# Mutating a minibinder against an ArsR-type helix-turn-helix protein

The target is an HTH ArsR-type domain-containing protein, and the sequence shown may be just one domain of it. The site spans a helical surface and neighbouring strands, where positively charged and polar side chains lie beside hydrophobic ones.

Target sequence: MTGGKKNPGVQKTAKTAVRGAKRQKQDALTVARAGLPDDETLYSLAEFFNLFGDTTRVKILCALFRSELCVGDIAELLNLTQSAASHQLRMLRNGKLVKFRREGKTVYYSLDDAHVVSIIGQGMNHVTE

Starting binder, a 68-residue miniprotein: PEAWIEDDDGDLYLFFEDKNGKEQVISAADEDAYEELEKYYEELKDDPEMAKVFKEFFKLMKEFRAAQ

Structure prediction before any mutation:
Amino acid sequence: MTGGKKNPGVQKTAKTAVRGAKRQKQDALTVARAGLPDDETLYSLAEFFNLFGDTTRVKILCALFRSELCVGDIAELLNLTQSAASHQLRMLRNGKLVKFRREGKTVYYSLDDAHVVSIIGQGMNHVTE
Amino acid sequence: PEAWIEDDDGDLYLFFEDKNGKEQVISAADEDAYEELEKYYEELKDDPEMAKVFKEFFKLMKEFRAAQ
């Protein structure tokens, strides 16, 4: 029987390590709980990421990565009908992944903001690593 | 579908596919919005879904302009 009092440093270290690990876990849980958004925000975030879960929509987002395009250009580039491209753009527009501007009678689409560009870029890095 | 209405930061838009299959957009705020809407309605009203969406946009555009 050598561990308990003969090695107070080891015993202290072991008890301190166990207590420190337990406090680390409690602090981590407290931080995680405080950092969780409300359910409405989390639902919106999940729906946002769902918009990326479609090959056609990802193709459109990639096509818009560095340029503005009208529906006709997008349809031609991706070999879609204009109706199919318009439908996909509507979904992306409603989900705040793309925005549009008008120039005369022509509508030009682009990625909604720099966050969307960053998300596509990080996703591409991840899958191609 | 071929036509739908969007609200973007308080601006109201009608998106639709014209008889040639080309996407068109009308803003409720456009000076010629009523004229353009009437023109396309006459071209597209035989499609019941198009007529329904156009009539809804007429209603919403009137409310939009009254609130300006």
């Amino acid at each position: 029987m050598t561990g308990g009092k003969k090695n107070p440093g080891v015993q202290k270290t072991a008890k301190t390590a166990v207590r420190g690990a337990k406090r680390q876990k409690q602090d981590a849980l407290t931080v995680a709980r405080a950092g969780l958004p409300d359910d409405e925000t989390l639902y919106s975030l999940a729906e946002f990421f769902n918009l990326f879960g479609d090959t056609t929509r990802v193709k459109i987002l990639c096509a818009l990565f560095r340029s503005e395009l009208c529906v006709g250009d997008i349809a031609e580039l991706l070999n879609l009908t204009q109706s199919a491209a318009s439908h996909q753009l509507r979904m992306l527009r409603n989900g705040k992944l793309v925005k549009f501007r008008r120039e005369g009678k022509t509508v030009y689409y682009s990625l909604d903001d720099a966050h969307v560009v960053s998300i596509i870029g990080q996703g591409m890095n991840h899958v191609t690593e | 579908p071929e036509a739908w209405i969007e609200d973007d930061d308080g601006d109201l838009y009608l998106f639709f596919e014209d008889k040639n299959g080309k996407e068109q957009v009308i803003s409720a705020a456009d000076e010629d919005a009523y004229e353009e809407l009437e023109k396309y309605y006459e071209e597209l009203k035989d499609d019941p879904e198009m007529a329904k969406v156009f009539k809804e946009f007429f209603k919403l555009m009137k409310e939009f302009r009254a609130a300006q």

Every structure and outcome here is computed, and none comes from a binding measurement. Each candidate is made from the best design so far and compared with it.

## Candidate 1: S27I and E56K

Problem: Binder S27, on strand 3, grazes target R102, while E56, in helix 2, has no lasting target contact. What do S27I and E56K do together?

Solution: The candidate ranks worse, and the starting design stays. No reliable binding pose emerges, so neither the larger side chain nor the charge reversal can be singled out.

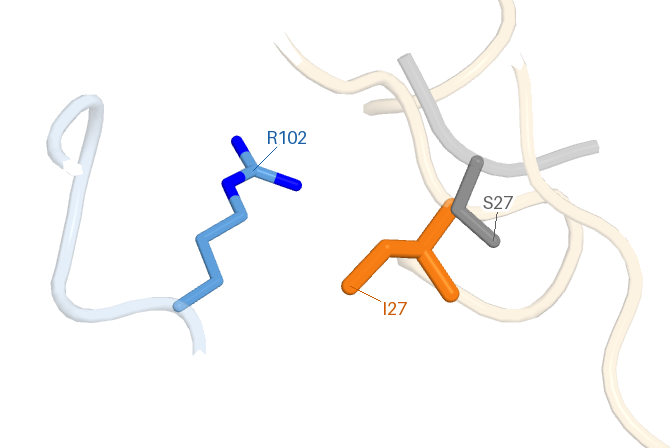
S27I beside target R102, with the old side chain gray, the new one orange and target residues blue. Dashes in these pictures mark polar contacts in a single prediction; only those that persist from model to model count as bonds in the text.

## Candidate 2: P1W

Problem: The binder's first residue makes no regular contact with the target. What happens with P1W?

Solution: It scores below the starting design and is dropped. The binder's placement becomes uncertain, and since the proline had no steady contact to lose, the contacts offer no explanation.

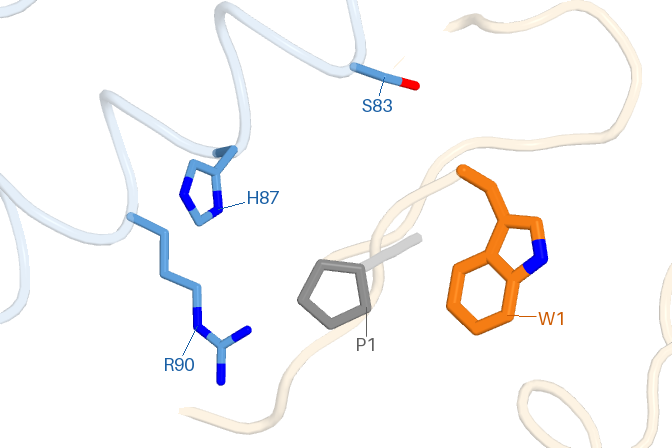
P1W laid onto the earlier pose, near target S83, H87 and R90.

## Candidate 3: D8N, D9E and S27I

Problem: Binder D8, on strand 1, forms a salt bridge with target R93, and loop residue D9 stays clear of the target. How do D8N, D9E and S27I fare?

Solution: Predicted affinity increases, and all three mutations carry forward. N8 trades the salt bridge for a hydrogen bond to the backbone of target F100 and also rests against that residue. An amide can donate such a bond, which a carboxylate cannot. I27 now lies against R102, whose long side chain offers some hydrophobic surface, while E9 stays clear. Elsewhere, binder E2, E6 and F15 gain contact with target H87, F100 and V107, respectively. No single mutation can take the credit.

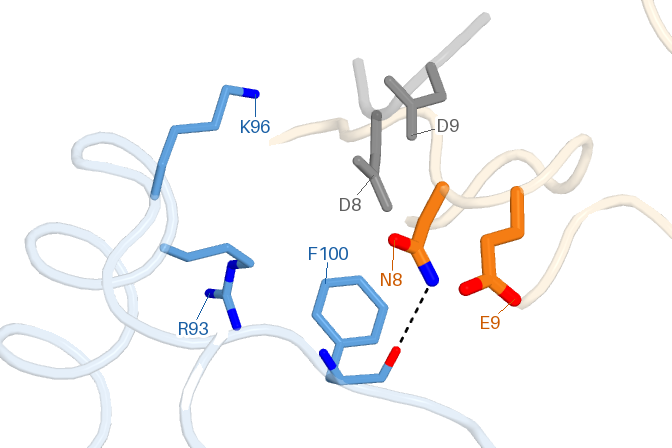
D8N and D9E with target R93, K96 and F100.

## Candidate 4: E2R, W4R and E17D

Problem: Binder E2 hydrogen-bonds to target H87 and pairs with R90, W4 leans on R90, and E17, on strand 2, hydrogen-bonds to S83. What follows from E2R, W4R and E17D?

Solution: This candidate ranks far worse and is discarded, with no dependable pose. The new arginines may be repelled by R90, and aspartate may fall short of S83, but these effects cannot be separated.

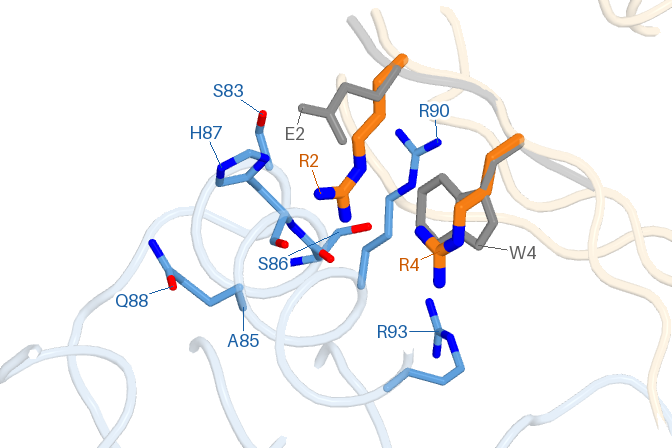
W4R and E2R laid onto the earlier pose, near target S86, H87, R90 and R93.

## Candidate 5: E23Q and F57Y

Problem: Binder E23, on strand 3, touches target V71 and hydrogen-bonds to S86, while F57 sits in helix 2, off the interface. What do E23Q and F57Y bring?

Solution: The pair scores far above the best design so far, and both are kept. Q23 retains the V71 contact and S86 bond and adds a backbone hydrogen bond with target Q82. A neutral amide may sit more comfortably than a charge beside hydrophobic V71. Binder V25 moves its contact from target V107 to K105, and E2 loosens against H87. Y57 does not engage the target, but could contribute through the fold.

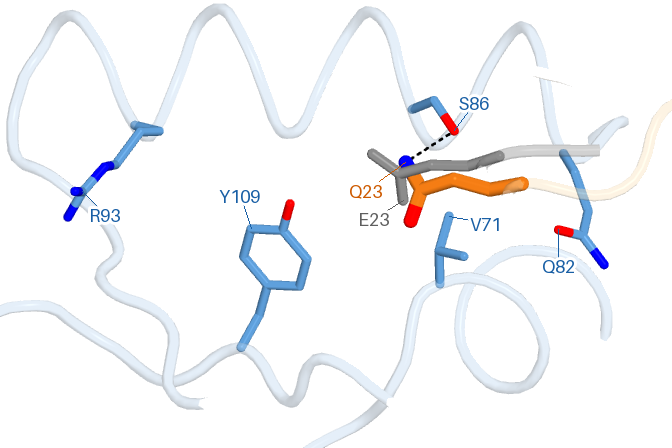
E23Q among target V71, Q82 and S86.

## Candidate 6: I27L

Problem: Binder I27 lies against target R102. What does its isomer do in I27L?

Solution: Predicted affinity decreases sharply, so I27 stays. Leucine still reaches R102, but the binder changes position, losing the contacts of W4 with target S86 and V25 with target K105. This suggests that side-chain shape matters here, beyond hydrophobicity.

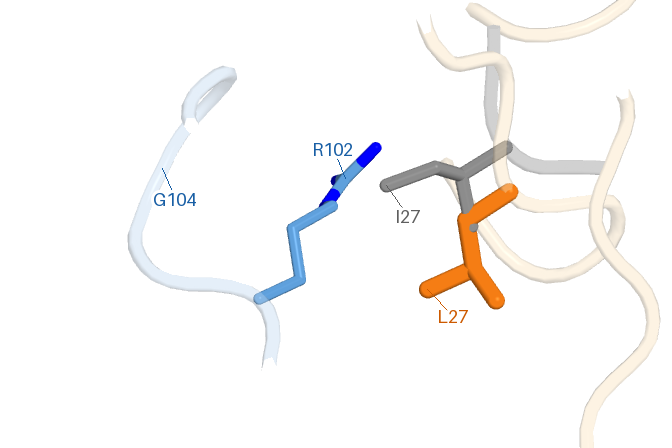
I27L beside target R102 and G104.

## Candidate 7: E6D

Problem: Binder E6, on strand 1, forms a salt bridge with target R93 and lies against both R93 and F100. How does E6D compare?

Solution: It ranks far worse and is not kept. The complex is no longer modelled with confidence. The charge is unchanged, so glutamate's extra methylene probably supplies the reach needed to meet R93 while covering F100.

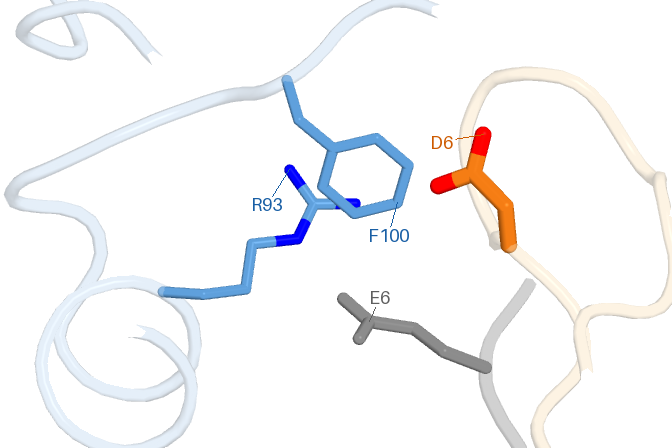
E6D laid onto the earlier pose, with target R93 and F100.

## Candidate 8: E2D, Y13L and G21F

Problem: Binder Y13, on strand 2, rests on target F100 and R102, while E2 and G21 only skim H87 and Q82, respectively. What comes of E2D, Y13L and G21F?

Solution: The trio scores far below the best design so far and is set aside. Its pose is unreliable. Losing the flat ring at position 13 could be responsible, as could shortening E2 or crowding the glycine's position in strand 3.

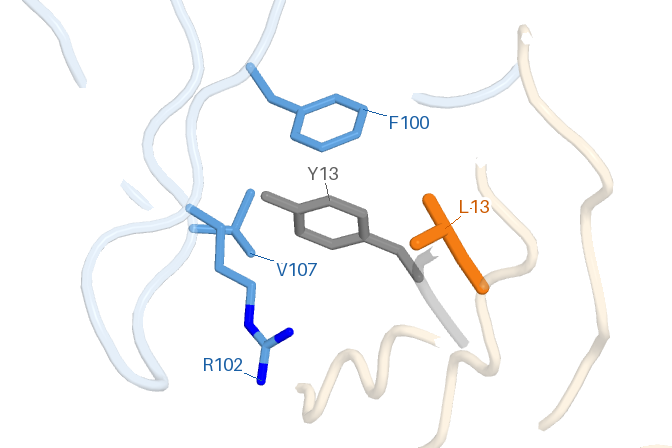
Y13L with target F100, R102 and V107.

## Candidate 9: D11H

Problem: Binder D11, on strand 2, sits at the edge of contact with target R102. What is the effect of D11H?

Solution: Predicted affinity decreases steeply, and D11 remains. No clear binding arrangement is found. A negative charge near R102 may help even without a salt bridge, though so faint a contact is thin evidence.

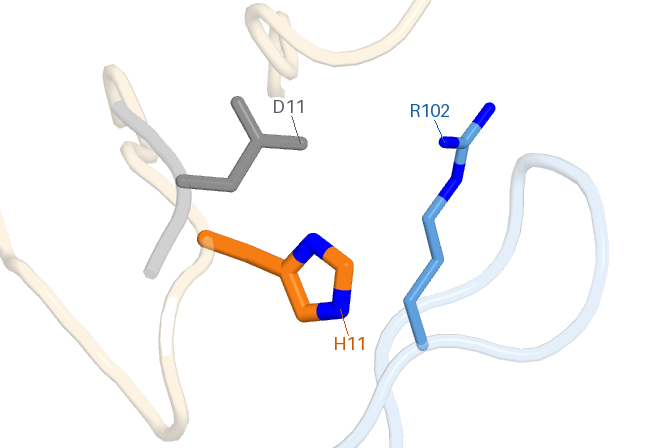
D11H near target R102.

## Candidate 10: E9L

Problem: Binder loop residue E9 now brushes target F100. How does E9L perform?

Solution: The mutant ranks far worse, lacks a trustworthy pose and is dropped. Leucine might seem a natural neighbour for phenylalanine, but the loop may prefer a polar residue, or its negative charge may suit this basic site.

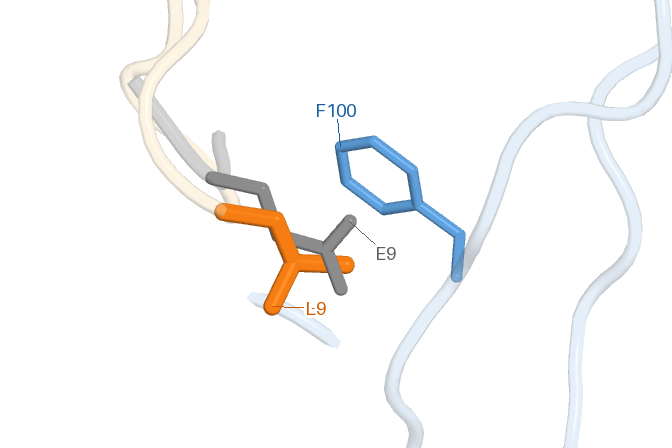
E9L near target F100.

## Candidate 11: E2Q and Q23Y

Problem: Binder E2 is only lightly in touch with target H87, while Q23 engages V71, Q82 and S86. What happens with E2Q and Q23Y?

Solution: Together they score far below the best design so far, and neither is kept. The binder cannot be placed reliably. Tyrosine may be too bulky to reproduce glutamine's bond to S86, although the charge lost at position 2 could also matter.

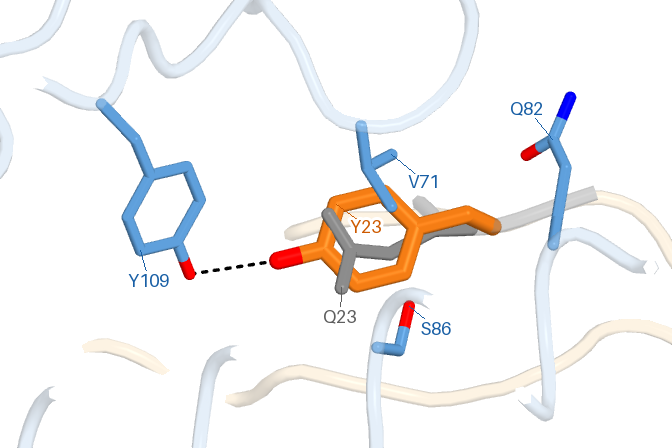
Q23Y among target V71, Q82, S86 and Y109.

## Candidate 12: Y13W

Problem: The ring of binder Y13 lies across target F100 and R102. What does Y13W change?

Solution: Predicted affinity decreases greatly, so tyrosine stays. The variant has no convincing pose. Since the leucine-containing candidate also lost ground, this position may need tyrosine's particular size and shape, or its hydroxyl.

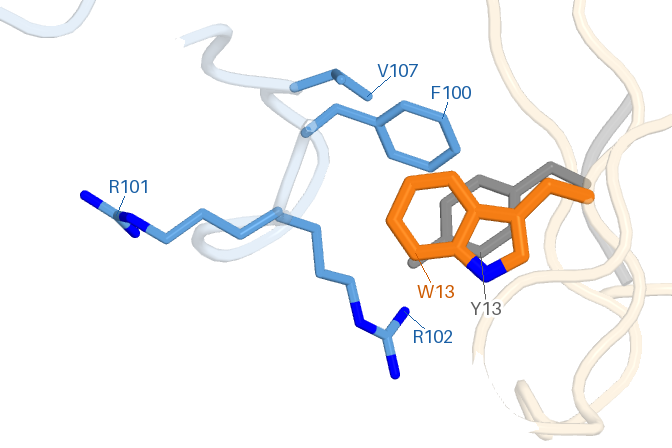
Y13W with target F100, R102 and V107.

## Candidate 13: W4Q, N8Y and Q23T

Problem: Binder W4 covers target S86 and R90, N8 now hydrogen-bonds to R93 as well as the F100 backbone, and Q23 bonds to Q82 and S86. How do W4Q, N8Y and Q23T fare?

Solution: The combination ranks far worse and is discarded. Its placement is uncertain. It removes a broad aromatic surface and replaces both hydrogen-bonding amides, any of which might account for the loss.

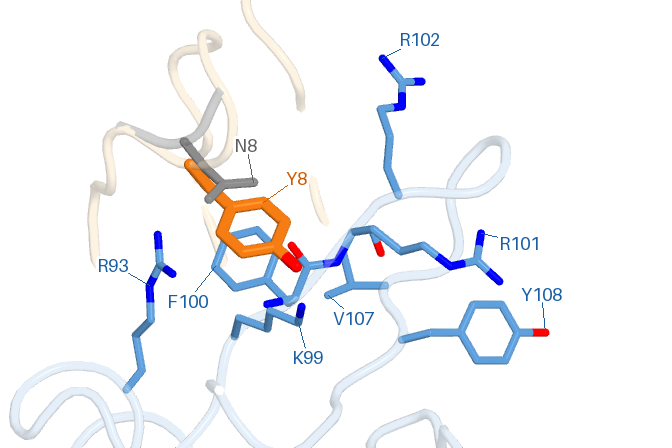
N8Y laid onto the earlier pose, near target R93, F100 and R102.

## Candidate 14: E63A

Problem: Binder E63 lies in helix 2 with no persistent target contact. What does E63A do?

Solution: It scores above the best design so far and carries forward. A63 does not engage the target either, yet binder E2 regains its fit against target H87 and V25 returns to V107, while W4 leaves S86. Alanine favors helices and may act through the fold, but the contacts do not establish a cause.

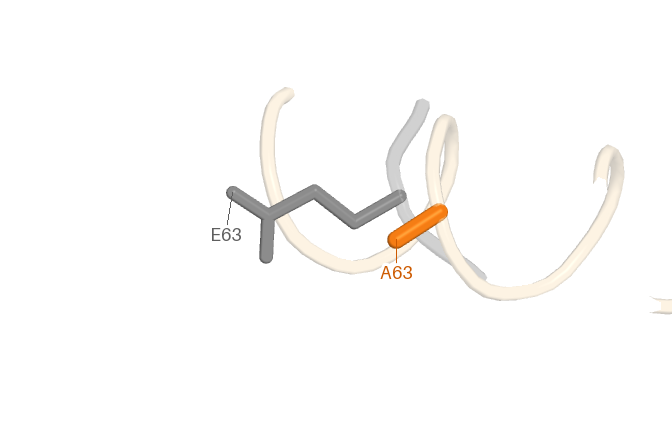
E63A, with no target residue close enough to be drawn.

## Candidate 15: A3E and I27V

Problem: Binder A3, on strand 1, just reaches target R90, and I27 rests on R102. What results from A3E and I27V?

Solution: Predicted affinity decreases substantially, and both are dropped. No pose is well supported. Valine keeps isoleucine's branching but is shorter, so a need for isoleucine's exact shape would fit both this result and I27L. A3E could equally be responsible.

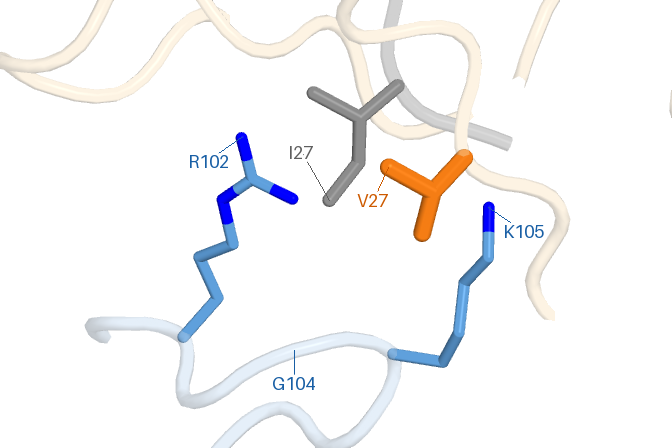
I27V laid onto the earlier pose, near target R102, G104 and K105.

## Candidate 16: E2Q, A3W and W4R

Problem: Binder E2 again engages target H87 and R90, with A3 at the fringe of R90 and W4 against it. How do E2Q, A3W and W4R compare?

Solution: They rank far worse, yield no credible pose and are not kept. Removing a negative charge and adding a positive one near R90 is plausibly unfavorable, and the bulk at position 3 may also interfere.

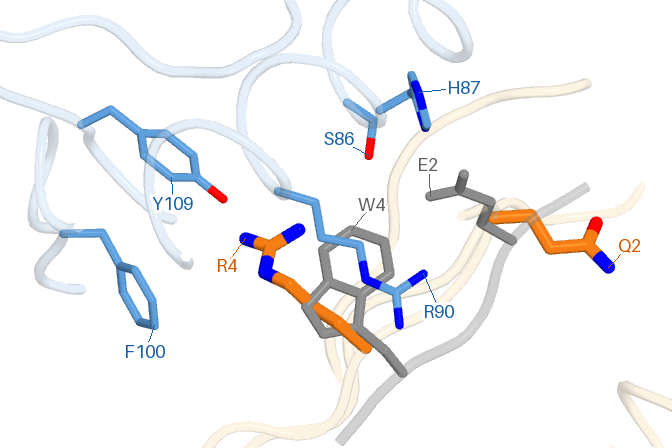
W4R and E2Q laid onto the earlier pose, near target S86, H87 and R90.

## Candidate 17: E2L and E6D

Problem: Binder E2 and E6 form salt bridges with target R90 and R93, respectively. What happens with E2L and E6D?

Solution: This candidate scores far below the best design so far and is set aside. The binder sits differently: L2 has no stable contact, D6 only grazes target K105, and binder E17 loses its bond to S83. Both salt bridges are gone. E6D was already costly alone, so the share due to E2L is unknown.

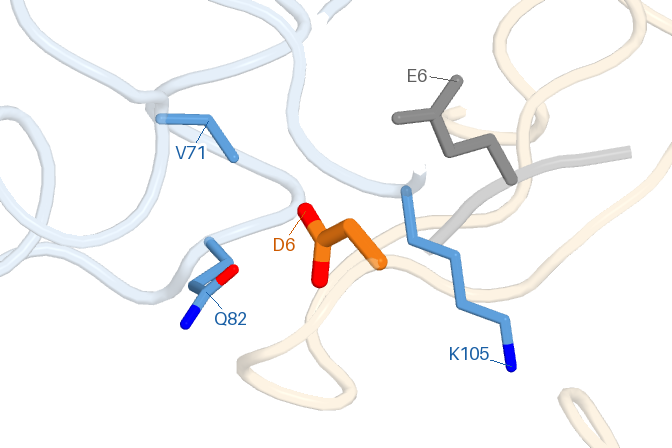
E6D with the old binder laid onto the new pose, near target V71, Q82 and K105.

## The resulting design

Candidate 14 is the best overall, carrying D8N, D9E, E23Q, S27I, F57Y and E63A. It ranks far better than the start, and its interface is predicted with confidence.

Final sequence: PEAWIEDNEGDLYLFFEDKNGKQQVIIAADEDAYEELEKYYEELKDDPEMAKVFKEYFKLMKAFRAAQ

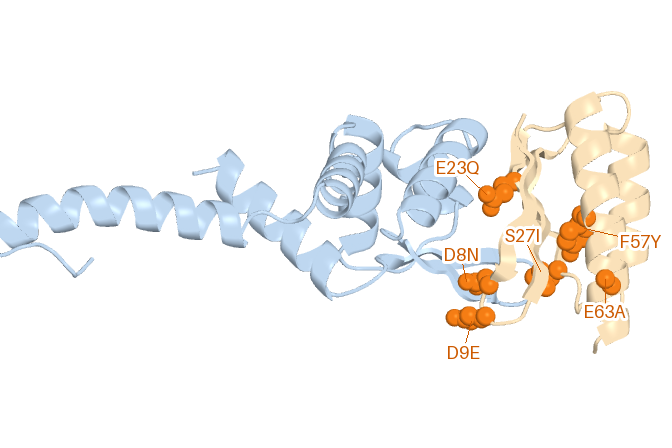
The final complex, with the target pale blue, the binder pale orange and side chains that differ from the start as orange spheres.

## What this target wants

The predictions favor a binder sheet that offers acidic side chains to the target's basic ones. Binder E2 pairs with target R90, E6 with R93, D30 with R102 and K105, and D32 with K105. Length appears to matter at position 6, where aspartate does not substitute for glutamate.

They also favor closely fitting aromatic and hydrophobic residues: binder W4 against target R90, Y13 against F100 and R102, F15 against F100 and V107, V25 against K105 and V107, and I27 against R102. Polar groups complete the interface, with binder N8 bonding to target R93 and the F100 backbone, E17 to S83, and Q23 to Q82 and S86. The amides at 8 and 23 each arrived with other mutations, and positions 15, 25, 30 and 32 were never varied.

The clearest changes to avoid, each tried alone, are E6D, Y13W and I27L at the interface, and P1W, E9L and D11H around its edge. Arginine near target R90 also looks unfavorable, though it was only tried in combinations.